Redesigning a small binder for a siderophore-interacting protein, one variant at a time

Our target today is a siderophore-interacting protein from an unclassified Microbacterium, and the sequence we work with may be just one domain of it. Proteins of this family help bacteria recover iron from the siderophores they take up.

The target sequence is: MSAETTTERPTYVLARAEVRGVARVSPNFVRVTFGGTELDEFGTPGDTYDSRIKIVFPPASGILPDLDRETDDWWGSYLAVPEAERGSMRTYSVRDLRVTDAGTELDVDFVLHLAPGLTGPASRWADAAAVGQELFIVGPRRGVSAADHHGAEYEPGSAASVVLAGDETAAPAIAR

The starting binder, 77 residues long, is: MIKYRLVIEPVGGDYILILRDKNGEVILEVKVDDDDLEEAIAWLLRNYEGIEIFLKDKNGRLKRIRVRNDDIRIERV

Folding the sequences together gives this model.
């Protein structure tokens, strides 16, 4: 945390995004295109990469959580919302990020796991995705280099792995 | 000094993390998947001192987990 936060904006964005398109590539594979003016603050144009982002899906109520979006501590922001209202947060990859005259478009691919009793909130959301639905996208602010991401220094794979077994195997009774 | 207890419970393809203080009051509860479990634990360890971590097995028994040099090690009994 900087000692003085006068005019400096967070280096991560918790952007409200709207579904602008849905393409069902196969029964268990959906590509969703997101838009919205807050996505103009997100990511690097022209990126067709495996950069990891977080998506915060709304809870069953459909009401988006009231997130503190003026901080780089997005885990803290997410966890500060009462459990019943916070929705679900999952990691995804950017498929494509485009800038057009109409604004930013972000594609994300959802592989669905729709087995009865095993369908999680992300698969449930993506299976029912429709134009106009909203969620939050969490990731780097546009124009900020990776070296300047201070408040969210943690990135997937950058810290040593927190392996439940370490160099020892977990008890067989606790299988995935 | 132990100030908090984190219990991790596998549920379906996910994990429920419940952090309690020394009086048994729930401080945090969150459900994460495999992709986010390590990051969630790391965040908790950065923001709370003195966490004792347990993994709940399918029988409801708690196995102590140690995090050392960013590795988790299951400590039996």
């Amino acid at each position: 945390m900087s000692a003085e936060t006068t005019t400096e904006r967070p280096t991560y964005v918790l952007a409200r995004a709207e579904v602008r398109g849905v393409a069902r590539v196969s029964p268990n594979f959906v590509r969703v295109t997101f838009g919205g003016t807050e996505l103009d603050e997100f990511g690097t144009p022209g990126d067709t990469y495996d950069s990891r982002i977080k998506i915060v899906f709304p809870p069953a109520s459909g009401i988006l959580p009231d997130l503190d979006r003026e901080t780089d501590d997005w885990w803290g922001s997410y966890l500060a919302v009462p459990e019943a209202e916070r929705g679900s947060m999952r990691t995804y990859s950017v498929r494509d990020l485009r800038v057009t005259d109409a604004g930013t478009e972000l594609d994300v691919d959802f592989v669905l796991h729709l087995a009865p009793g095993l369908t999680g909130p992300a698969s449930r959301w993506a299976d029912a995705a429709a134009v106009g639905q909203e969620l939050f996208i969490v990731g780097p602010r546009r124009g900020v280099s990776a070296a300047d991401h201070h408040g969210a220094e943690y990135e997937p794979g950058s810290a040593a792995s927190v392996v439940l077994a370490g160099d020892e195997t977990a008890a067989p009774a606790i299988a995935r | 000094m132990i100030k908090y207890r984190l219990v991790i419970e596998p549920v379906g393809g996910d994990y429920i993390l419940i952090l309690r203080d020394k009086n048994g009051e729930v401080i945090l509860e969150v459900k994460v998947d495999d992709d986010d479990l390590e990051e969630a634990i790391a965040w908790l360890l950065r923001n709370y001192e003195g966490i004792e971590i347990f993994l709940k097995d399918k029988n409801g028994r708690l196995k102590r987990i140690r995090v050392r040099n960013d590795d988790i090690r299951i400590e039996r009994v």

Let me show you how this starting design sits. It uses one face built from strands and a helix. On the helix, the binder's Asp36 and Glu39 both form salt bridges with the target's Lys54, while Ala40 and Trp43 lie against the target's Trp75. Trp43 also reaches Gly76, Leu79 and Asp73. Glu38 hydrogen-bonds to the backbone of the target's Val162. On the strand side, Val30 and Leu28 cover Leu79, Val32 meets Trp75, and Asp14 and Asp33 pair with Arg90. Ile74, near the binder's end, rests on the target's Leu164.

Please keep one thing in mind: the structures and the outcomes are all computed, with each edit's effect inferred from how favorably a structure prediction model rates the interface, and nothing here is measured. Each variant is made from the parent sequence, meaning the best design so far.

The first variant carries glutamate 29 to arginine. This residue is on a binder strand. Its backbone hydrogen-bonds to the target's Arg86, and its acidic side chain sits close to another acid, the target's Glu83. What would you expect? The variant is predicted to boost binding, so Arg29 joins the parent sequence. The binder shifts somewhat, Leu28 loses its contact with Leu79, and the backbone bond to Arg86 stays. Arg29 now lies against Glu83, and the likely reason for the gain is charge: a like-charged pair has become an opposite-charged one.

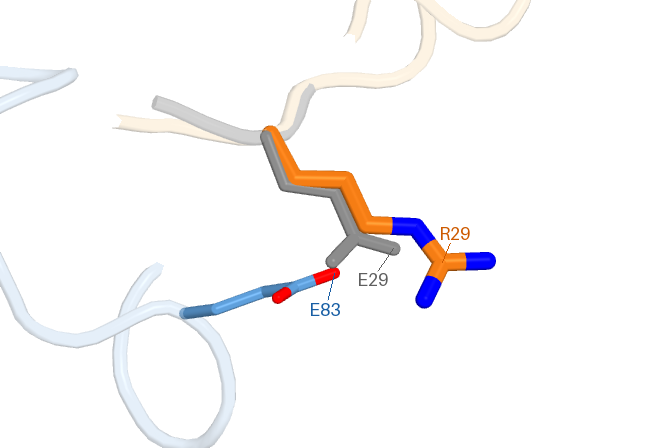
Glutamate 29 to arginine, with the old side chain in gray, the new one in orange and the target's Glu83 in blue. These views use one predicted model apiece and draw its polar contacts as dashes; the text follows the consensus of the predictions, so the two can differ.

Next, arginine 46 to tryptophan, on the helix. Arg46 has only a marginal contact with the target's Tyr154. This one comes out behind in the prediction, and Arg46 stays. Trp46 finds no lasting partner on the target, even though Glu39 gains a hydrogen bond to Trp75 as the pose moves. Perhaps a large aromatic side chain gains little where it has nothing to cover, but the contacts alone don't settle it.

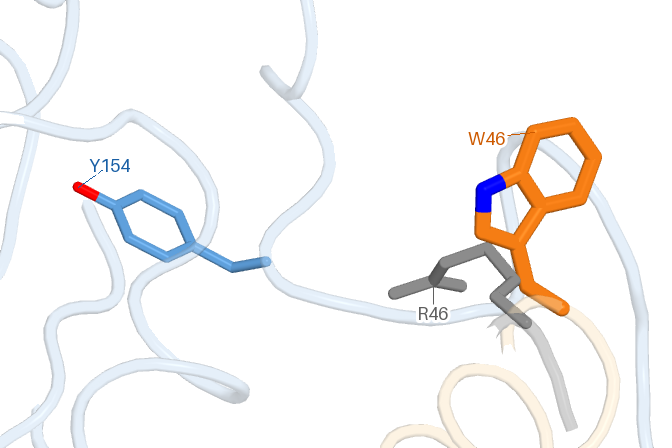
Arginine 46 to tryptophan, shown with the target's Tyr154.

Now to a loop, and glycine 13 to glutamate. Gly13 has no lasting contact with the target. The variant is expected to bind about as well as the parent sequence, which therefore stays unchanged. Glu13 only grazes the target's His113, and the pose shifts a little. A contact that slight would fit an outcome that hardly moves.

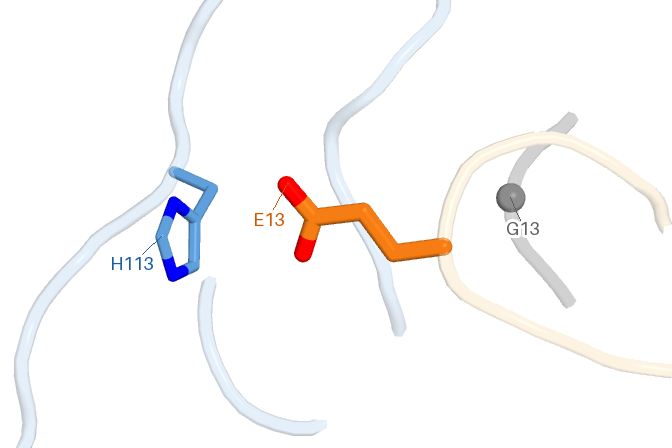
Glycine 13 to glutamate, shown with the target's His113.

Back to the strand that holds Arg29, for lysine 31 to glutamate. The backbone of Lys31 hydrogen-bonds to the target's Arg90, so a basic side chain is carried close to a basic residue. Here the variant comes out ahead in the prediction, and Glu31 is carried forward alongside Arg29. The backbone bond to Arg90 is kept, and elsewhere Glu39 picks up a hydrogen bond to Trp75. My inference is that an acidic side chain suits the neighborhood of Arg90 better than a basic one, though no direct side-chain contact is seen.

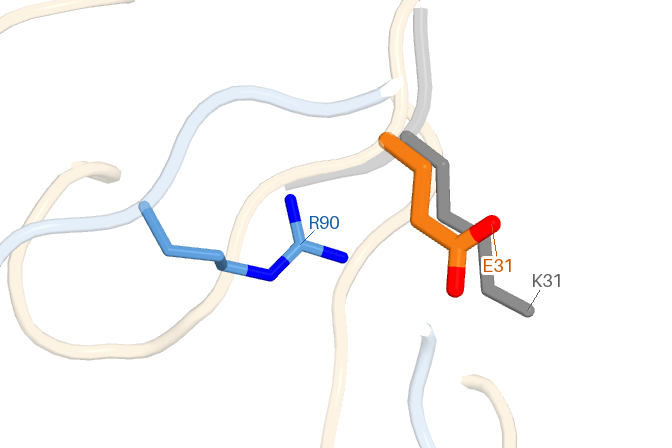
Lysine 31 to glutamate, shown with the target's Arg90.

Then comes aspartate 71 to phenylalanine, on the binder's final strand, where Asp71 lightly touches the target's Ala159 and Ser161. The prediction puts it level with the parent sequence, and Asp71 is retained. Phe71 makes no lasting contact of its own, and the binder shifts. Trading a weak polar contact for an unplaced aromatic ring seems to change little.

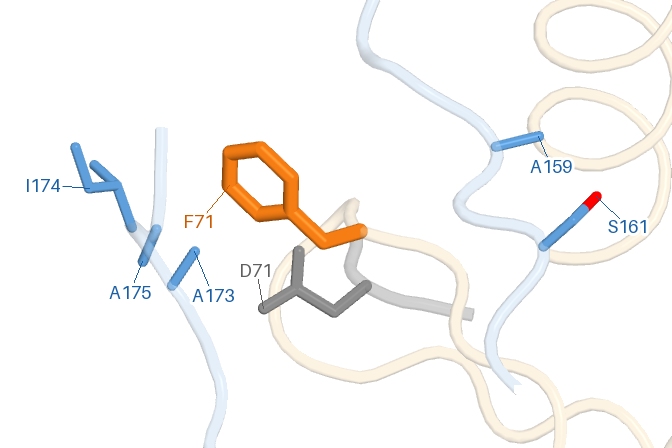
Aspartate 71 to phenylalanine, shown with the target's Ala159, Ser161, Ala173, Ile174 and Ala175.

We return to position 31 with glutamate 31 to phenylalanine. Recall that Glu31 is now in the parent sequence, its backbone bonded to Arg90. The variant is predicted to diminish binding by a wide margin, and Glu31 stays. The model no longer settles on a trustworthy arrangement of the two proteins, so there are no contacts to interpret. Losing the acid near Arg90 and putting a greasy ring in its place may both contribute.

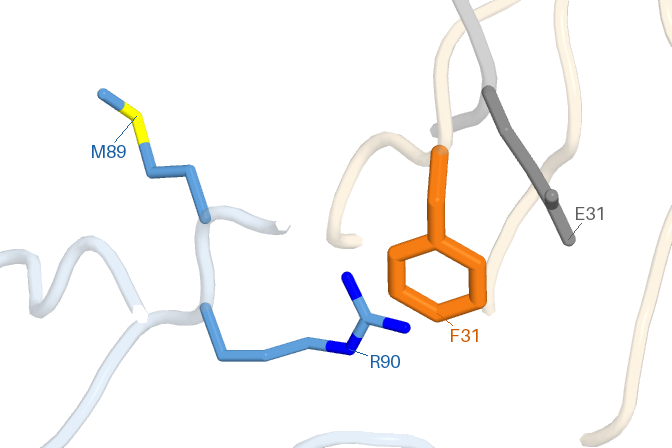
Glutamate 31 to phenylalanine, shown with the target's Met89 and Arg90.

Glycine 13 to glutamate now gets a second look, this time with Glu31 in the background. As before, Gly13 touches nothing consistently. Once more the predicted binding is about equal to the parent's, and Gly13 remains. Glu13 again makes only a passing contact with His113, so the new background doesn't change the picture at this loop.

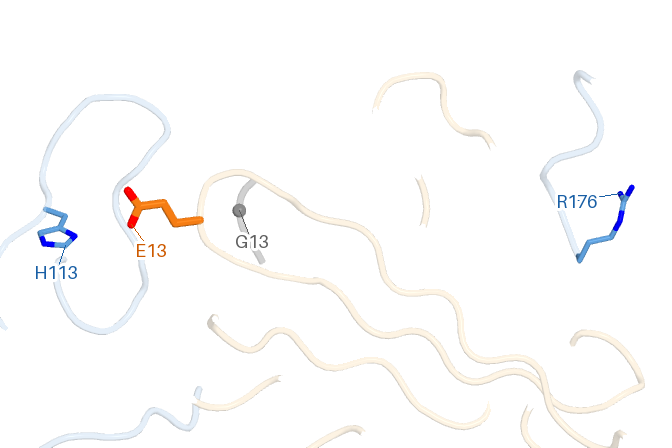
Glycine 13 to glutamate in the newer parent sequence, shown with the target's His113 and Arg176.

On the helix, we try alanine 40 to methionine. Ala40 lies against the target's Trp75. Does a longer hydrophobic side chain help? In the prediction it makes no real difference, and Ala40 is kept. Met40 covers both Trp75 and Leu79, and with the shifted pose Glu39 comes up against Tyr154. The added hydrophobic contact is real in the model, yet it brings no predicted gain, and the contacts don't explain why.

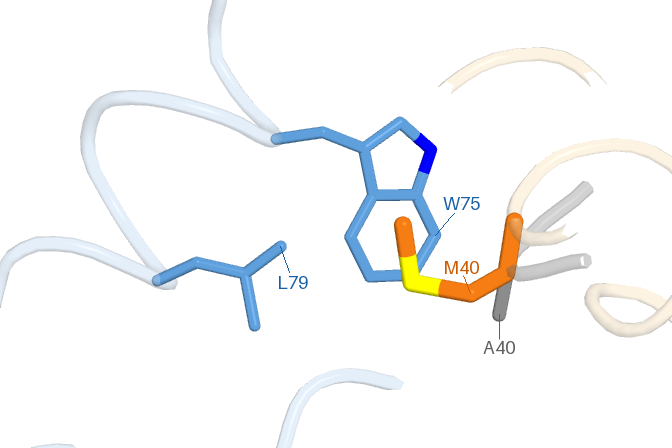
Alanine 40 to methionine, shown with the target's Trp75 and Leu79.

Two residues back along the helix is glutamate 38 to aspartate. Glu38 packs against the target's Val162, and its side chain hydrogen-bonds to that residue's backbone. The shorter acid is expected to be neither a stronger nor a weaker binder, so Glu38 stays. Asp38 keeps the packing but loses the hydrogen bond, and the pose moves. Aspartate is one carbon shorter, which may be why the bond is gone, yet the prediction is hardly affected.

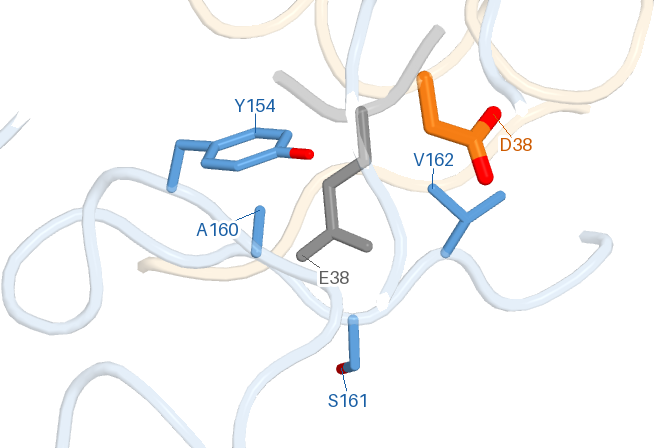
Glutamate 38 to aspartate, shown with the target's Tyr154, Ala160, Ser161 and Val162.

Position 71 comes up again, now as aspartate 71 to glycine. Asp71 still has only light contact with Ala159 and Ser161. Predicted binding holds steady, and the parent sequence does too. Gly71 lightly touches Ser161 and Val163. Since neither phenylalanine nor glycine shifts the outcome, the side chain here probably contributes little.

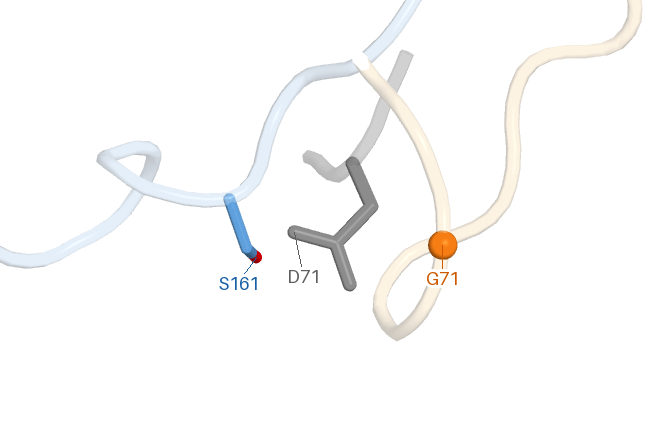
Aspartate 71 to glycine, with the old binder laid onto the new pose, shown with the target's Ser161.

Consider alanine 42 to glycine, in the middle of the helix. Ala42 has no consistent target contact. The variant ties with its parent in the prediction, and Ala42 is retained. Gly42 makes a fleeting contact with Tyr154. Glycine generally makes helices more flexible, but no cost shows up here.

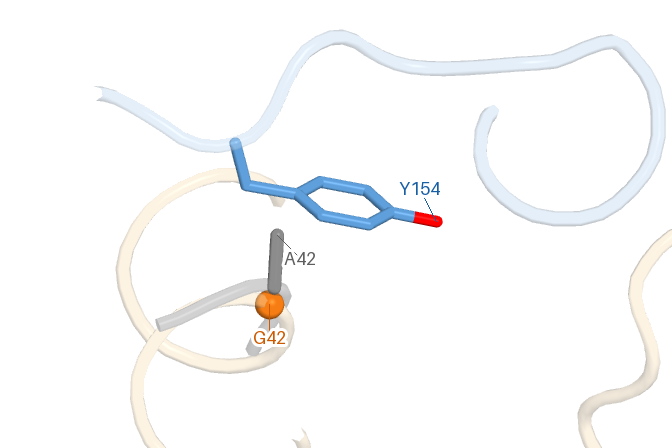
Alanine 42 to glycine, shown with the target's Tyr154.

Isoleucine 65 to leucine is a swap between two hydrophobic side chains of the same size, on a strand. Ile65 just reaches the target's Leu164. It is predicted to bind about as well as before, so Ile65 remains. Leu65 packs against Val162 instead, and Glu39 moves onto Tyr154 as the pose shifts. One modest hydrophobic contact seems to replace another.

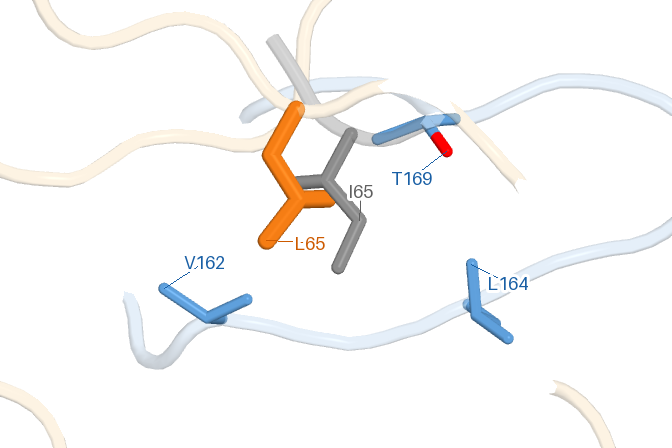
Isoleucine 65 to leucine, shown with the target's Val162, Leu164 and Thr169.

In the loop just before the final strand, we have aspartate 70 to isoleucine. Asp70 brushes the target's Ser161. Again the prediction shows no clear change, and Asp70 stays. Ile70 has no lasting contact. In the shifted pose the binder's Arg5 gains a contact with Ile174, while Glu39 loses its hydrogen bond to Trp75. Those changes may offset each other, though that is only a guess.

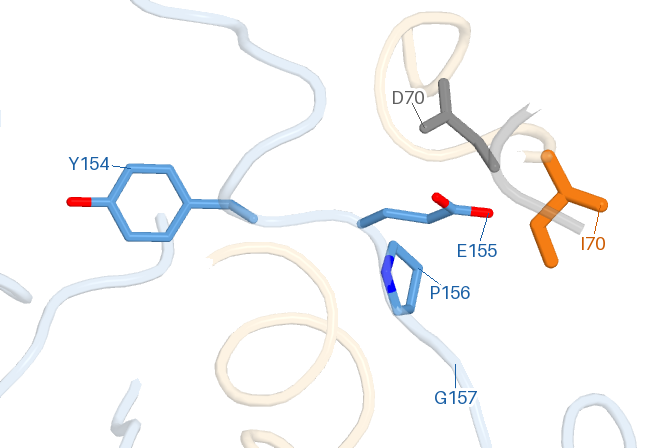
Aspartate 70 to isoleucine, shown with the target's Tyr154, Glu155, Pro156 and Gly157.

At position 74, the edit is isoleucine 74 to arginine. Ile74 rests on the target's Leu164 and Ala165, a hydrophobic patch. You might expect a charged residue to matter here, but predicted binding stays about the same, and so does the parent sequence. Arg74 turns up near Tyr154, Glu155 and Pro156, only lightly touching them. Ile72 leaves Val162, while Ile65 now packs on Leu164, which may make up part of the loss.

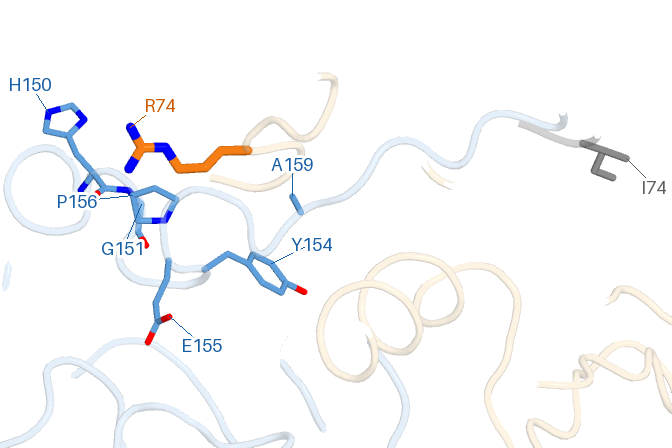
Isoleucine 74 to arginine, with the old binder laid onto the new pose, shown with the target's His150, Gly151, Tyr154, Glu155, Pro156 and Ala159.

The same residue is also tried as isoleucine 74 to valine, a milder change that keeps the hydrophobic character but trims the side chain. The variant is predicted to be on a par with its parent, and Ile74 is kept. Val74 holds no lasting contact, and Ile72 again leaves Val162. The shorter side chain may simply not reach, but the contacts don't explain why their loss costs so little.

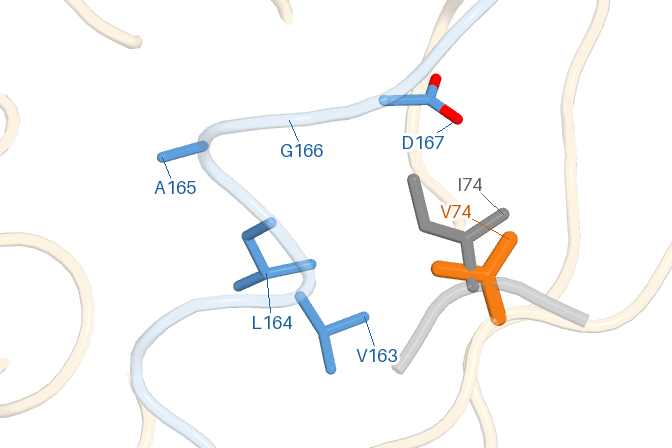
Isoleucine 74 to valine, shown with the target's Val163, Leu164, Ala165, Gly166 and Asp167.

So the best design overall is the starting sequence with two edits, glutamate 29 to arginine and lysine 31 to glutamate. It is expected to be a much stronger binder than the start. In its computed structure, Arg29 forms a salt bridge with the target's Glu83, and the backbone of Glu31 still bonds to Arg90.

The final sequence is: MIKYRLVIEPVGGDYILILRDKNGEVILRVEVDDDDLEEAIAWLLRNYEGIEIFLKDKNGRLKRIRVRNDDIRIERV

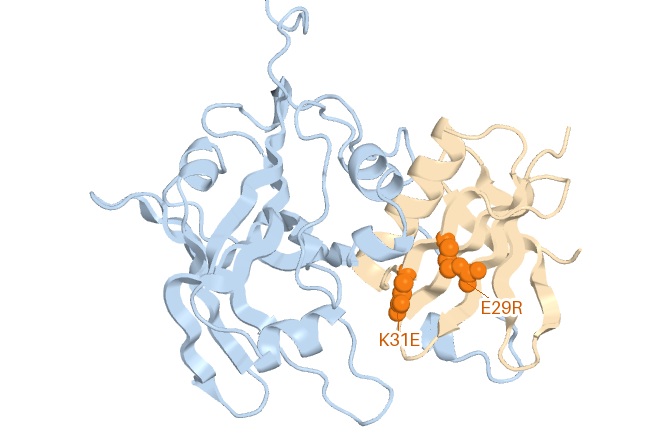
The whole final complex, with the target in pale blue, the binder in pale orange and the side chains that differ from the start as orange spheres.

What does this target want from a binder, as far as the predictions go? They favor matching charge along the strand edge: a basic side chain at position 29, facing Glu83, and an acidic one at position 31, near Arg90. At 31, both lysine and phenylalanine do worse than glutamate, phenylalanine by far. The helix carries much of the modelled interface, with acids at 36 and 39 for Lys54 and hydrophobic contact from Ala40 and Trp43 around Trp75 and Leu79. Asp36, Glu39 and Trp43 were never varied, so their importance is inferred from contacts alone. Position 40 accepts methionine and position 38 accepts aspartate without a predicted change. Positions 13, 42, 65, 70, 71 and 74 also tolerate the edits tried, which makes them poor places to look for large gains, at least with those residues. What the predictions advise against is placing like charges together beside Glu83 or Arg90, a bulky aromatic at 31, and, more tentatively, tryptophan at 46.